# Minibinder mutants against flagellar assembly factor FliW

Target, FliW: MVTIDAPTSTTLPVAHFAEGLVGFPDAHDYALFGGEGGVFEMLPTDDAGPGFVVAAAAVFFPGYHPVLDDATAQRLGLDDAGDALVLTIVTVGADVSVAHANLLAPVVVNTRTGRAEQVVLSGQDFPLRTPLGAN

Starting binder: SERVIVPLTQDEFKVAVEQMREEGDLDFAEMVERQKAAQGEPEIIKVDLTKKEGKRLRRYLKEGQRKLRQQVVKMMQAYTRGDITAEEGNQ

Backbone model:
């Protein structure tokens, strides 16, 4: 897994979603900013959709081991598990101090190529709203 | 001028109005709040605006949402550093 320890400016990876995110099919390219502490802002490169906060699953959910089927791995060009960066989309309710991550539908990025997909893991019984302190 | 209806959830309305007030656009904030008040407490607030006012409202909403994202990022980074513990996040 590649960690974004980044230079503070312009070298962050661009994630390319061929079909966009669930509910946001028109935004295909997202820049990732930050990475300190496993936390990124994921922002569309144009005005075609909203920005998101995403949490690196390896940092926040070390026991979370989603299984990608062969078709998904092939679409993403994932020949090596080390190329996959697994991100979870974070939501906030009315109270900013309580954030939840979507472990049912993670974002998977091929860190070598930038190919990305939001993958719905409907057969693996993961929660849609997981508190970020609970594991 | 041309009119549009901008549908907002209660949370989106709150975020947009807070941003209007923070930037000092108090007449606009009062106008949209008056429209909300006339609707009771709907799940979706419908704001009747000119096309230009609609773009202005969407800009305020986008900026307010950006600020909330940055607050969440800072909170999560503090958590992973160990700066936020039991007293802040039940941790």
């Amino acid at each position: 897994m590649v960690t974004i320890d980044a230079p503070t400016s312009t070298t962050l990876p661009v994630a390319h979603f061929a079909e966009g995110l669930v509910g946001f099919p028109d935004a295909h390219d997202y820049a990732l900013f930050g990475g300190e502490g496993g936390v990124f802002e994921m922002l569309p490169t144009d005005d075609a959709g909203p920005g998101f906060v995403v949490a690196a699953a390896a940092v926040f959910f070390p026991g979370y081991h989603p299984v990608l089927d062969d078709a998904t791995a092939q679409r993403l060009g994932l020949d090596d598990a080390g190329d996959a960066l697994v991100l979870t989309i974070v939501t906030v309710g009315a109270d900013v101090s309580v954030a939840h991550a979507n472990l049912l539908a993670p974002v998977v990025v091929n860190t070598r190529t930038g190919r990305a997909e939001q993958v719905v893991l409907s057969g693996q019984d993961f929660p849609l709203r997981t508190p970020l302190g609970a594991n | 001028s041309e009119r549009v209806i901008v549908p907002l959830t209660q949370d989106e309305f709150k975020v947009a109005v807070e941003q209007m007030r923070e930037e000092g656009d108090l007449d606009f904030a009062e106008m949209v709040e008056r429209q909300k008040a006339a609707q009771g407490e709907p799940e979706i607030i419908k704001v009747d605006l000119t096309k230009k006012e609609g773009k202005r409202l969407r800009r305020y909403l986008k900026e307010g949402q950006r600020k909330l994202r940055q607050q969440v990022v800072k909170m999560m980074q503090a958590y992973t550093r160990g700066d936020i513990t039991a007293e802040e996040g039940n941790q």

All structures and effects on binding described here are computed predictions rather than measurements.

## R69S, M76V and Q91H

In binder helix 3, Arg69 forms a salt bridge with the target's Glu41 and lies against Gly51, Phe52 and Val53, while Met76 contacts the target's Val39, Phe60, Val90 and Leu132. Binder loop residue Gln91 has no steady partner.

Together the mutations are expected to hurt badly, and the starting design remains the current lead. No reliable bound arrangement emerges. Shortening two well-connected side chains probably removes both charge pairing and hydrophobic contact, though their shares cannot be separated here.

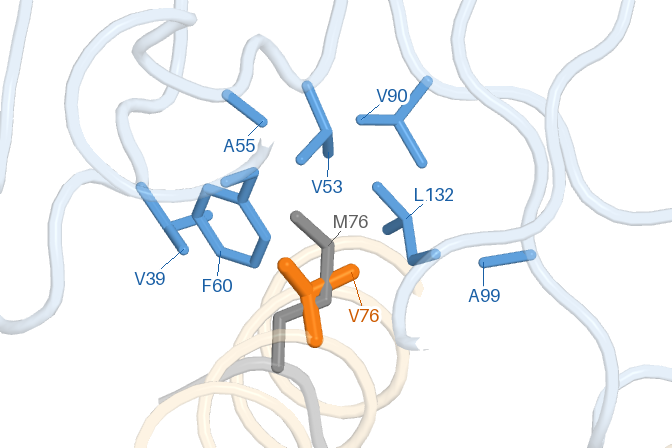
M76V near target Val39, Phe60, Val90 and Leu132, with the old side chain gray, the new one orange and target residues blue. Dashes in these pictures mark polar contacts in a single prediction; only those that persist from model to model count as bonds in the text.

## G89L

Gly89, in binder helix 4, makes no consistent contact with FliW. Leucine here is expected to help greatly, and this mutant becomes the current lead.

Leu89 rests against the target's Leu132, likely covering hydrophobic surface that glycine cannot reach. Elsewhere, binder Asp11 gains contact with target Gly93, and binder Lys14 and Leu68 with target Ala94, while binder Met75 leaves target Ser97.

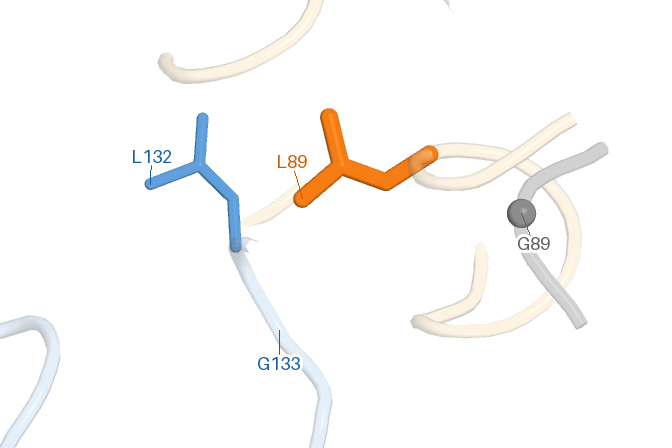
G89L beside target Leu132 and Gly133.

## D11T, V72D and L89N

Asp11, in binder helix 1, touches the target's Gly93 and Ala94. Binder Val72, in helix 3, meets target Val92 and Val96, and binder Leu89 covers target Leu132.

This combination is expected to hurt severely and is dropped. The binder can no longer be placed with confidence. A carboxylate among valines and a polar amide against leucine are both plausible causes, but no single mutation can be blamed.

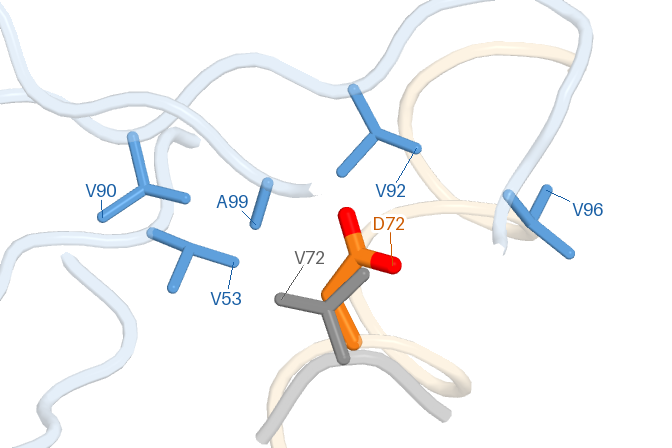
V72D among target Val53, Val90, Val92 and Val96.

## D27E, K46Q and Y79I

The binder's Asp27 (helix 2) and Lys46 (strand 2) have no lasting target contacts, whereas its Tyr79 (helix 3) leans on the target's Phe60 and Gly133.

The mutant is expected to hurt, so the current lead stands. None of the new residues holds a target contact, and binder Asp11, Leu68 and Met75 lose contacts along the target's Ala94 to Val96 stretch. Isoleucine may lack the aromatic ring's reach, although the other mutations could contribute.

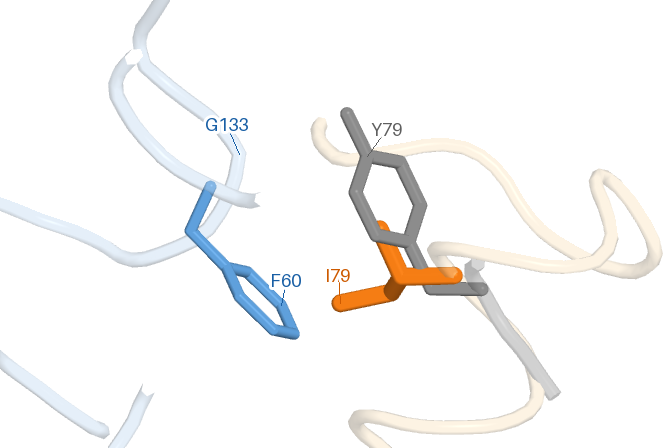
Y79I with target Phe60 and Gly133.

## M75K

Met75, in binder helix 3, sits against the target's Val96. Lysine is expected to make little difference and is not adopted here.

Lys75 only grazes that valine, and binder Leu68 loses touch with target Val92 and Asp95. The methionine's hydrophobic contact therefore seems to contribute little.

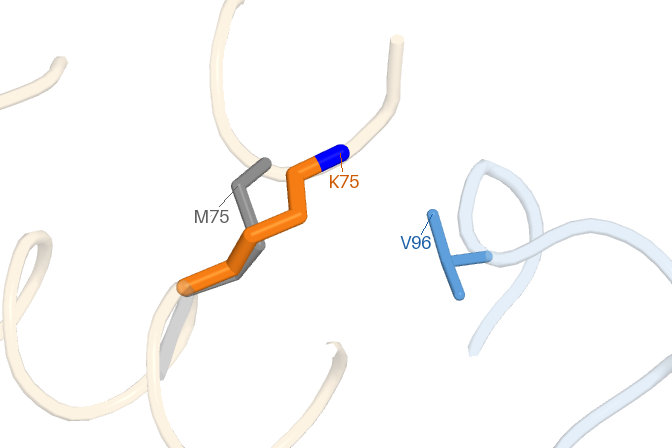
M75K next to target Val96.

## Y79D

This mutation alone replaces the binder's Tyr79, which contacts target Phe60 and Gly133. It is expected to hurt a great deal, and tyrosine stays.

The mutant has no dependable modelled complex. Aspartate probably costs twice, removing a broad ring and putting a charge near a hydrophobic group. That would fit the milder setback of the mutant containing nonpolar Ile79.

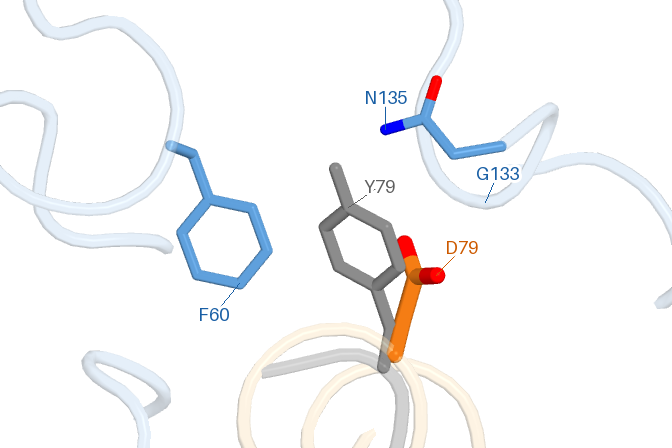
Y79D with target Phe60, Gly133 and Asn135.

## D11M

The binder's Asp11 lies against the target loop at Gly93 and Ala94. Methionine is expected neither to help nor to hurt, leaving the current lead in place.

Met11 reaches target Ala94 and Val96, but binder Lys14 and Leu68 both lose Ala94, and Leu68 also loses target Asp95. The larger side chain may simply trade one set of loop contacts for another.

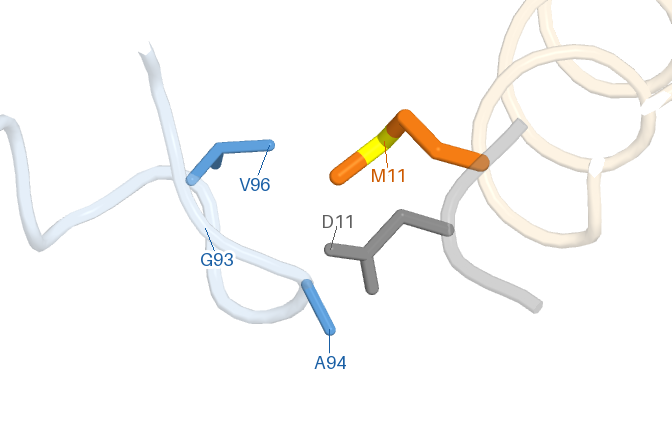
D11M by target Gly93, Ala94 and Val96.

## V72L, V73I and M75K

All three positions lie in binder helix 3. Val72 touches the target's Val92 and Val96, Val73 its Val39 and Val53, and Met75 its Val96. The set is expected to help, and all three mutations enter the current lead.

Leu72 now contacts target Val53, Val90 and Val92, Ile73 adds target Glu41, and Lys75 hydrogen-bonds to the backbone of target Val96. Binder Gln70 also gains a hydrogen bond to Glu41, while binder Leu68 loses target Val92 and Asp95. Since M75K alone is neutral, the likeliest explanation is that slightly larger aliphatic groups fit the target's valine-rich strands more fully, though neither is tested separately.

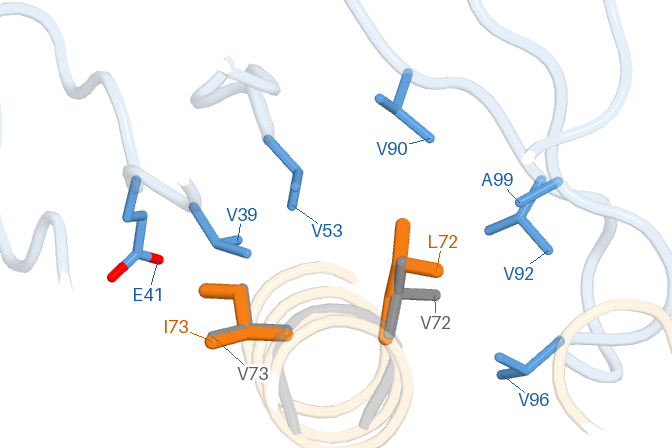
V72L and V73I against target Val39, Glu41, Val53, Val90 and Val92.

## V15I and Q77M

Val15, in binder helix 1, touches target Ala94. Gln77, in binder helix 3, hydrogen-bonds to the backbone of target Glu36 and contacts Val39.

Predicted binding is essentially unchanged, and neither mutation is kept. Ile15 retains the alanine contact, and Met77 lies along Glu36 and Val39 without the hydrogen bond. Nonpolar contact may compensate, or the bond may be worth little.

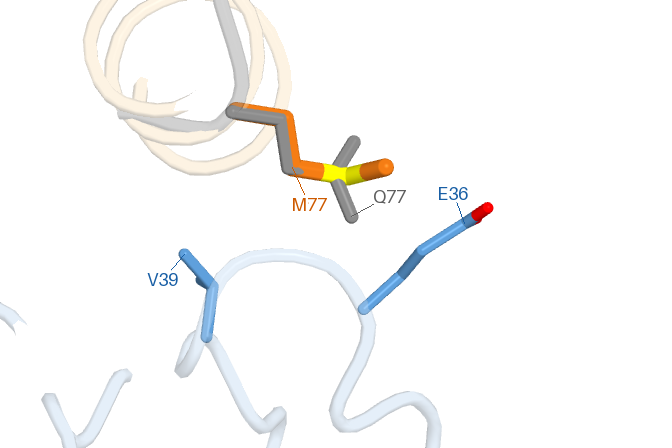
Q77M alongside target Glu36 and Val39.

## I73R and Q91V

Binder Ile73 contacts the target's Val39, Glu41 and Val53, while binder Gln91 just brushes target Val96 and Ser97. These mutations are expected to hurt and are set aside.

Arg73 keeps Val39 and forms a salt bridge with Glu41, but gives up Val53, and binder Gln70 loses its bond to Glu41. Val91 scarcely reaches Ser97. The new charge pair probably fails to repay the lost hydrophobic fit, though Q91V may play a part.

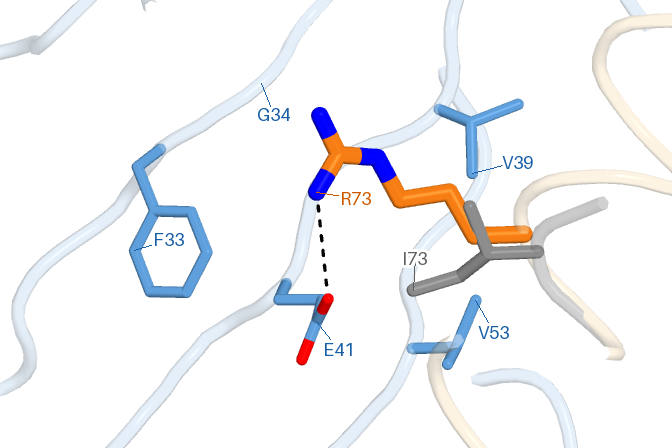
I73R near target Val39, Glu41 and Val53.

## M76V

In the current lead, Met76 nestles among the target's Val39, Val53, Ala55, Phe60, Val90 and Leu132. Swapping it for valine is expected to hurt, so methionine remains.

Val76 reaches only Val39, Phe60 and Leu132. Binder Lys14 and Val15 also lose target Ala94, and binder Thr80 loses its hydrogen bond to the backbone of target Gly37. A short, branched side chain apparently cannot fill this hydrophobic site as long, flexible methionine does.

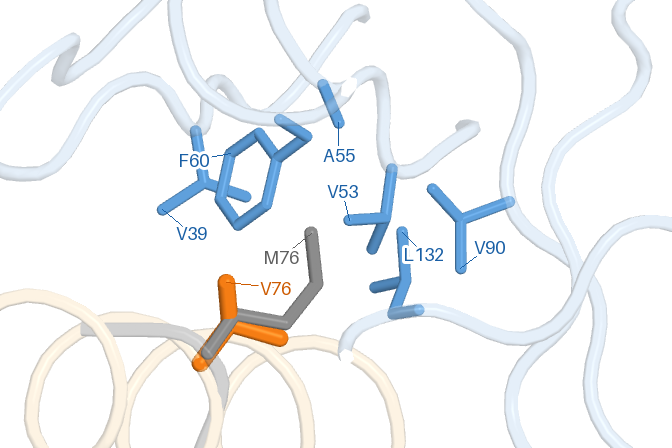
M76V amid target Val39, Val53, Ala55, Phe60, Val90 and Leu132.

## V15I and A86L

Binder Val15 contacts target Ala94, and Ala86, in binder helix 4, contacts target Gly133. Enlarging both is expected to have no real effect, and the current lead is retained.

Each new residue keeps the same partner, while binder Tyr79 loses Gly133. The extra bulk seems to find no further useful surface on these small loop residues.

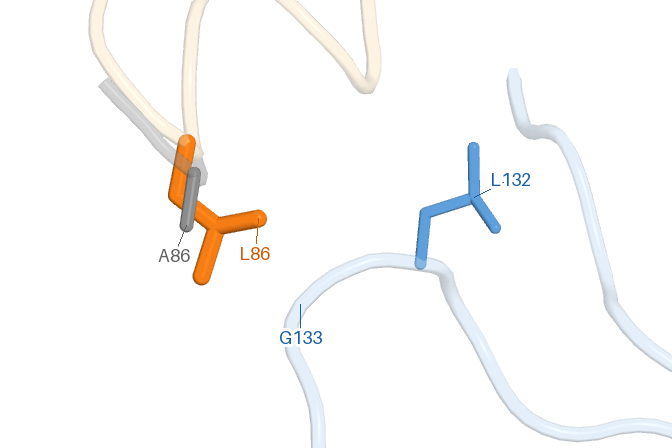
A86L beside target Leu132 and Gly133.

## E18R and Q70R

Glu18, in binder helix 1, has no regular target partner, and Gln70, in binder helix 3, hydrogen-bonds to target Glu41. The two arginines are expected to help, and both are carried into the current lead.

Arg18 donates a hydrogen bond to the backbone of target Ala94, and binder Leu68 regains target Asp95. Arg70 holds no steady contact. The gain could come from a better anchored loop or from added positive charge near an acidic surface, so the credit belongs to the pair.

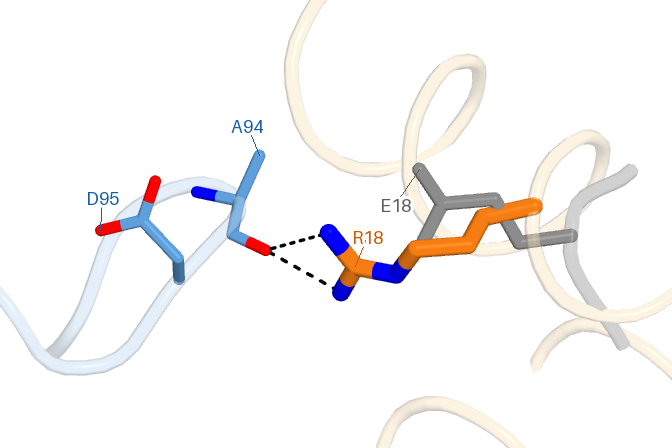
E18R with target Ala94 and Asp95.

## R69E

The binder's Arg69 pairs with target Glu41 and stretches across Gly51, Phe52 and Val53. Reversing its charge is expected to hurt, and arginine is kept.

Glu69 sits close to the similarly charged Glu41 and retains only the Val53 contact. Binder Lys62 loses its salt bridge to target Asp47. Repulsion and reduced coverage probably outweigh the contacts that binder Leu68 and Lys75 gain with target Val92 and Val96, respectively.

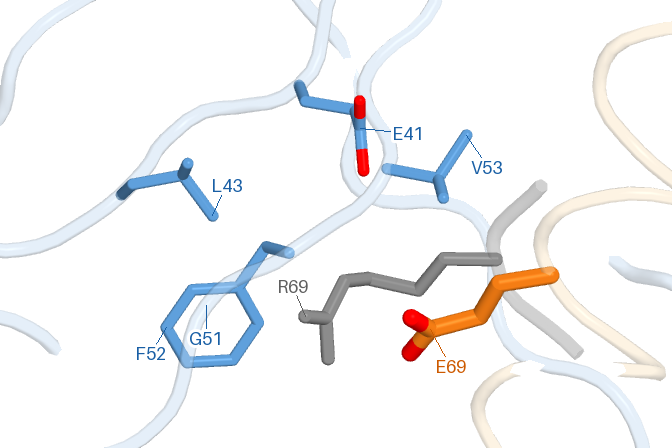
R69E near target Glu41, Gly51, Phe52 and Val53.

## K14E and T80S

Lys14, in binder helix 1, touches target Ala94. Thr80, in binder helix 3, hydrogen-bonds to the backbone of target Gly37 and contacts that residue, Val59 and Phe60.

The expected effect is neutral, and the pair is not taken forward. Glu14 still meets Ala94, while Ser80 keeps its interactions with Gly37 but loses Val59 and Phe60. This suggests that threonine's methyl group is dispensable here.

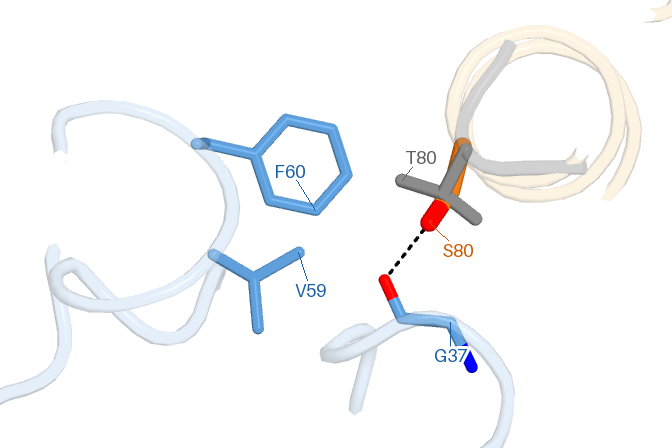
T80S by target Gly37, Val59 and Phe60.

## K62N

Lys62, in binder helix 3, forms a salt bridge with target Asp47. Asparagine is expected to leave binding about the same, so the current lead keeps lysine.

Asn62 has no stable partner, and binder Thr80 loses target Val59. The salt bridge seems to add little, perhaps because water competes for both charges.

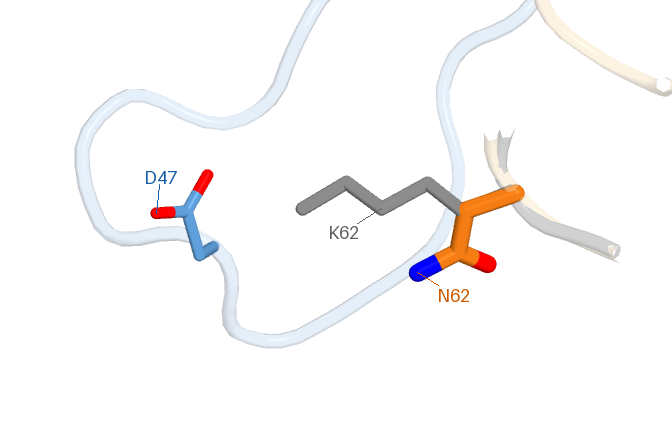
K62N with target Asp47.

## G89L, V72L, V73I, M75K, E18R and Q70R together

The best design overall carries these six mutations, which together are expected to help greatly relative to the start. Its interface is predicted with confidence.

Final binder: SERVIVPLTQDEFKVAVRQMREEGDLDFAEMVERQKAAQGEPEIIKVDLTKKEGKRLRRYLKEGQRKLRRQLIKKMQAYTRGDITAEELNQ

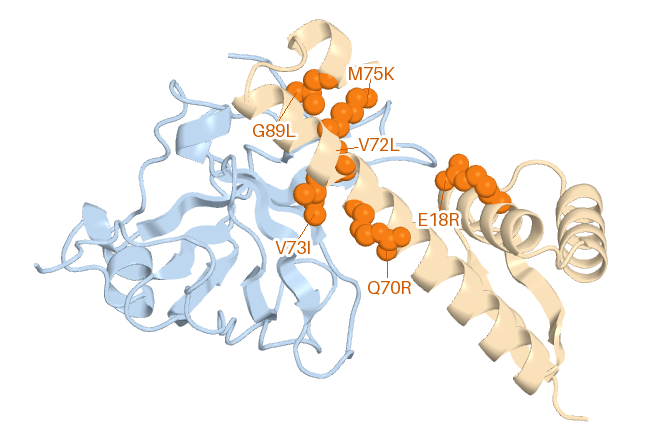
The whole final complex, with the target pale blue, the binder pale orange and side chains that differ from the start as orange spheres.

## What FliW wants from a binder

The predictions favor a hydrophobic face on binder helix 3: Leu72 and Ile73 against the target's valine-rich strands, a long Met76 reaching target Val53, Ala55 and Val90, and aromatic Tyr79 against target Phe60. In helix 4, they strongly favor leucine over glycine at position 89, covering target Leu132.

Around this core, they favor binder Arg69 opposite target Glu41, and the binder pair Arg18 and Arg70, with Arg18 bonding to the backbone of target Ala94. Binder positions 14, 15, 62, 75, 77, 80 and 86 appear tolerant of the substitutions tried, as does position 11 of methionine.

They disfavor an acidic residue at binder position 69 or 79 and a short side chain at 76. Mutants with a charge at 72 or 73 also fare poorly, even where a salt bridge forms, so this face is probably best kept nonpolar.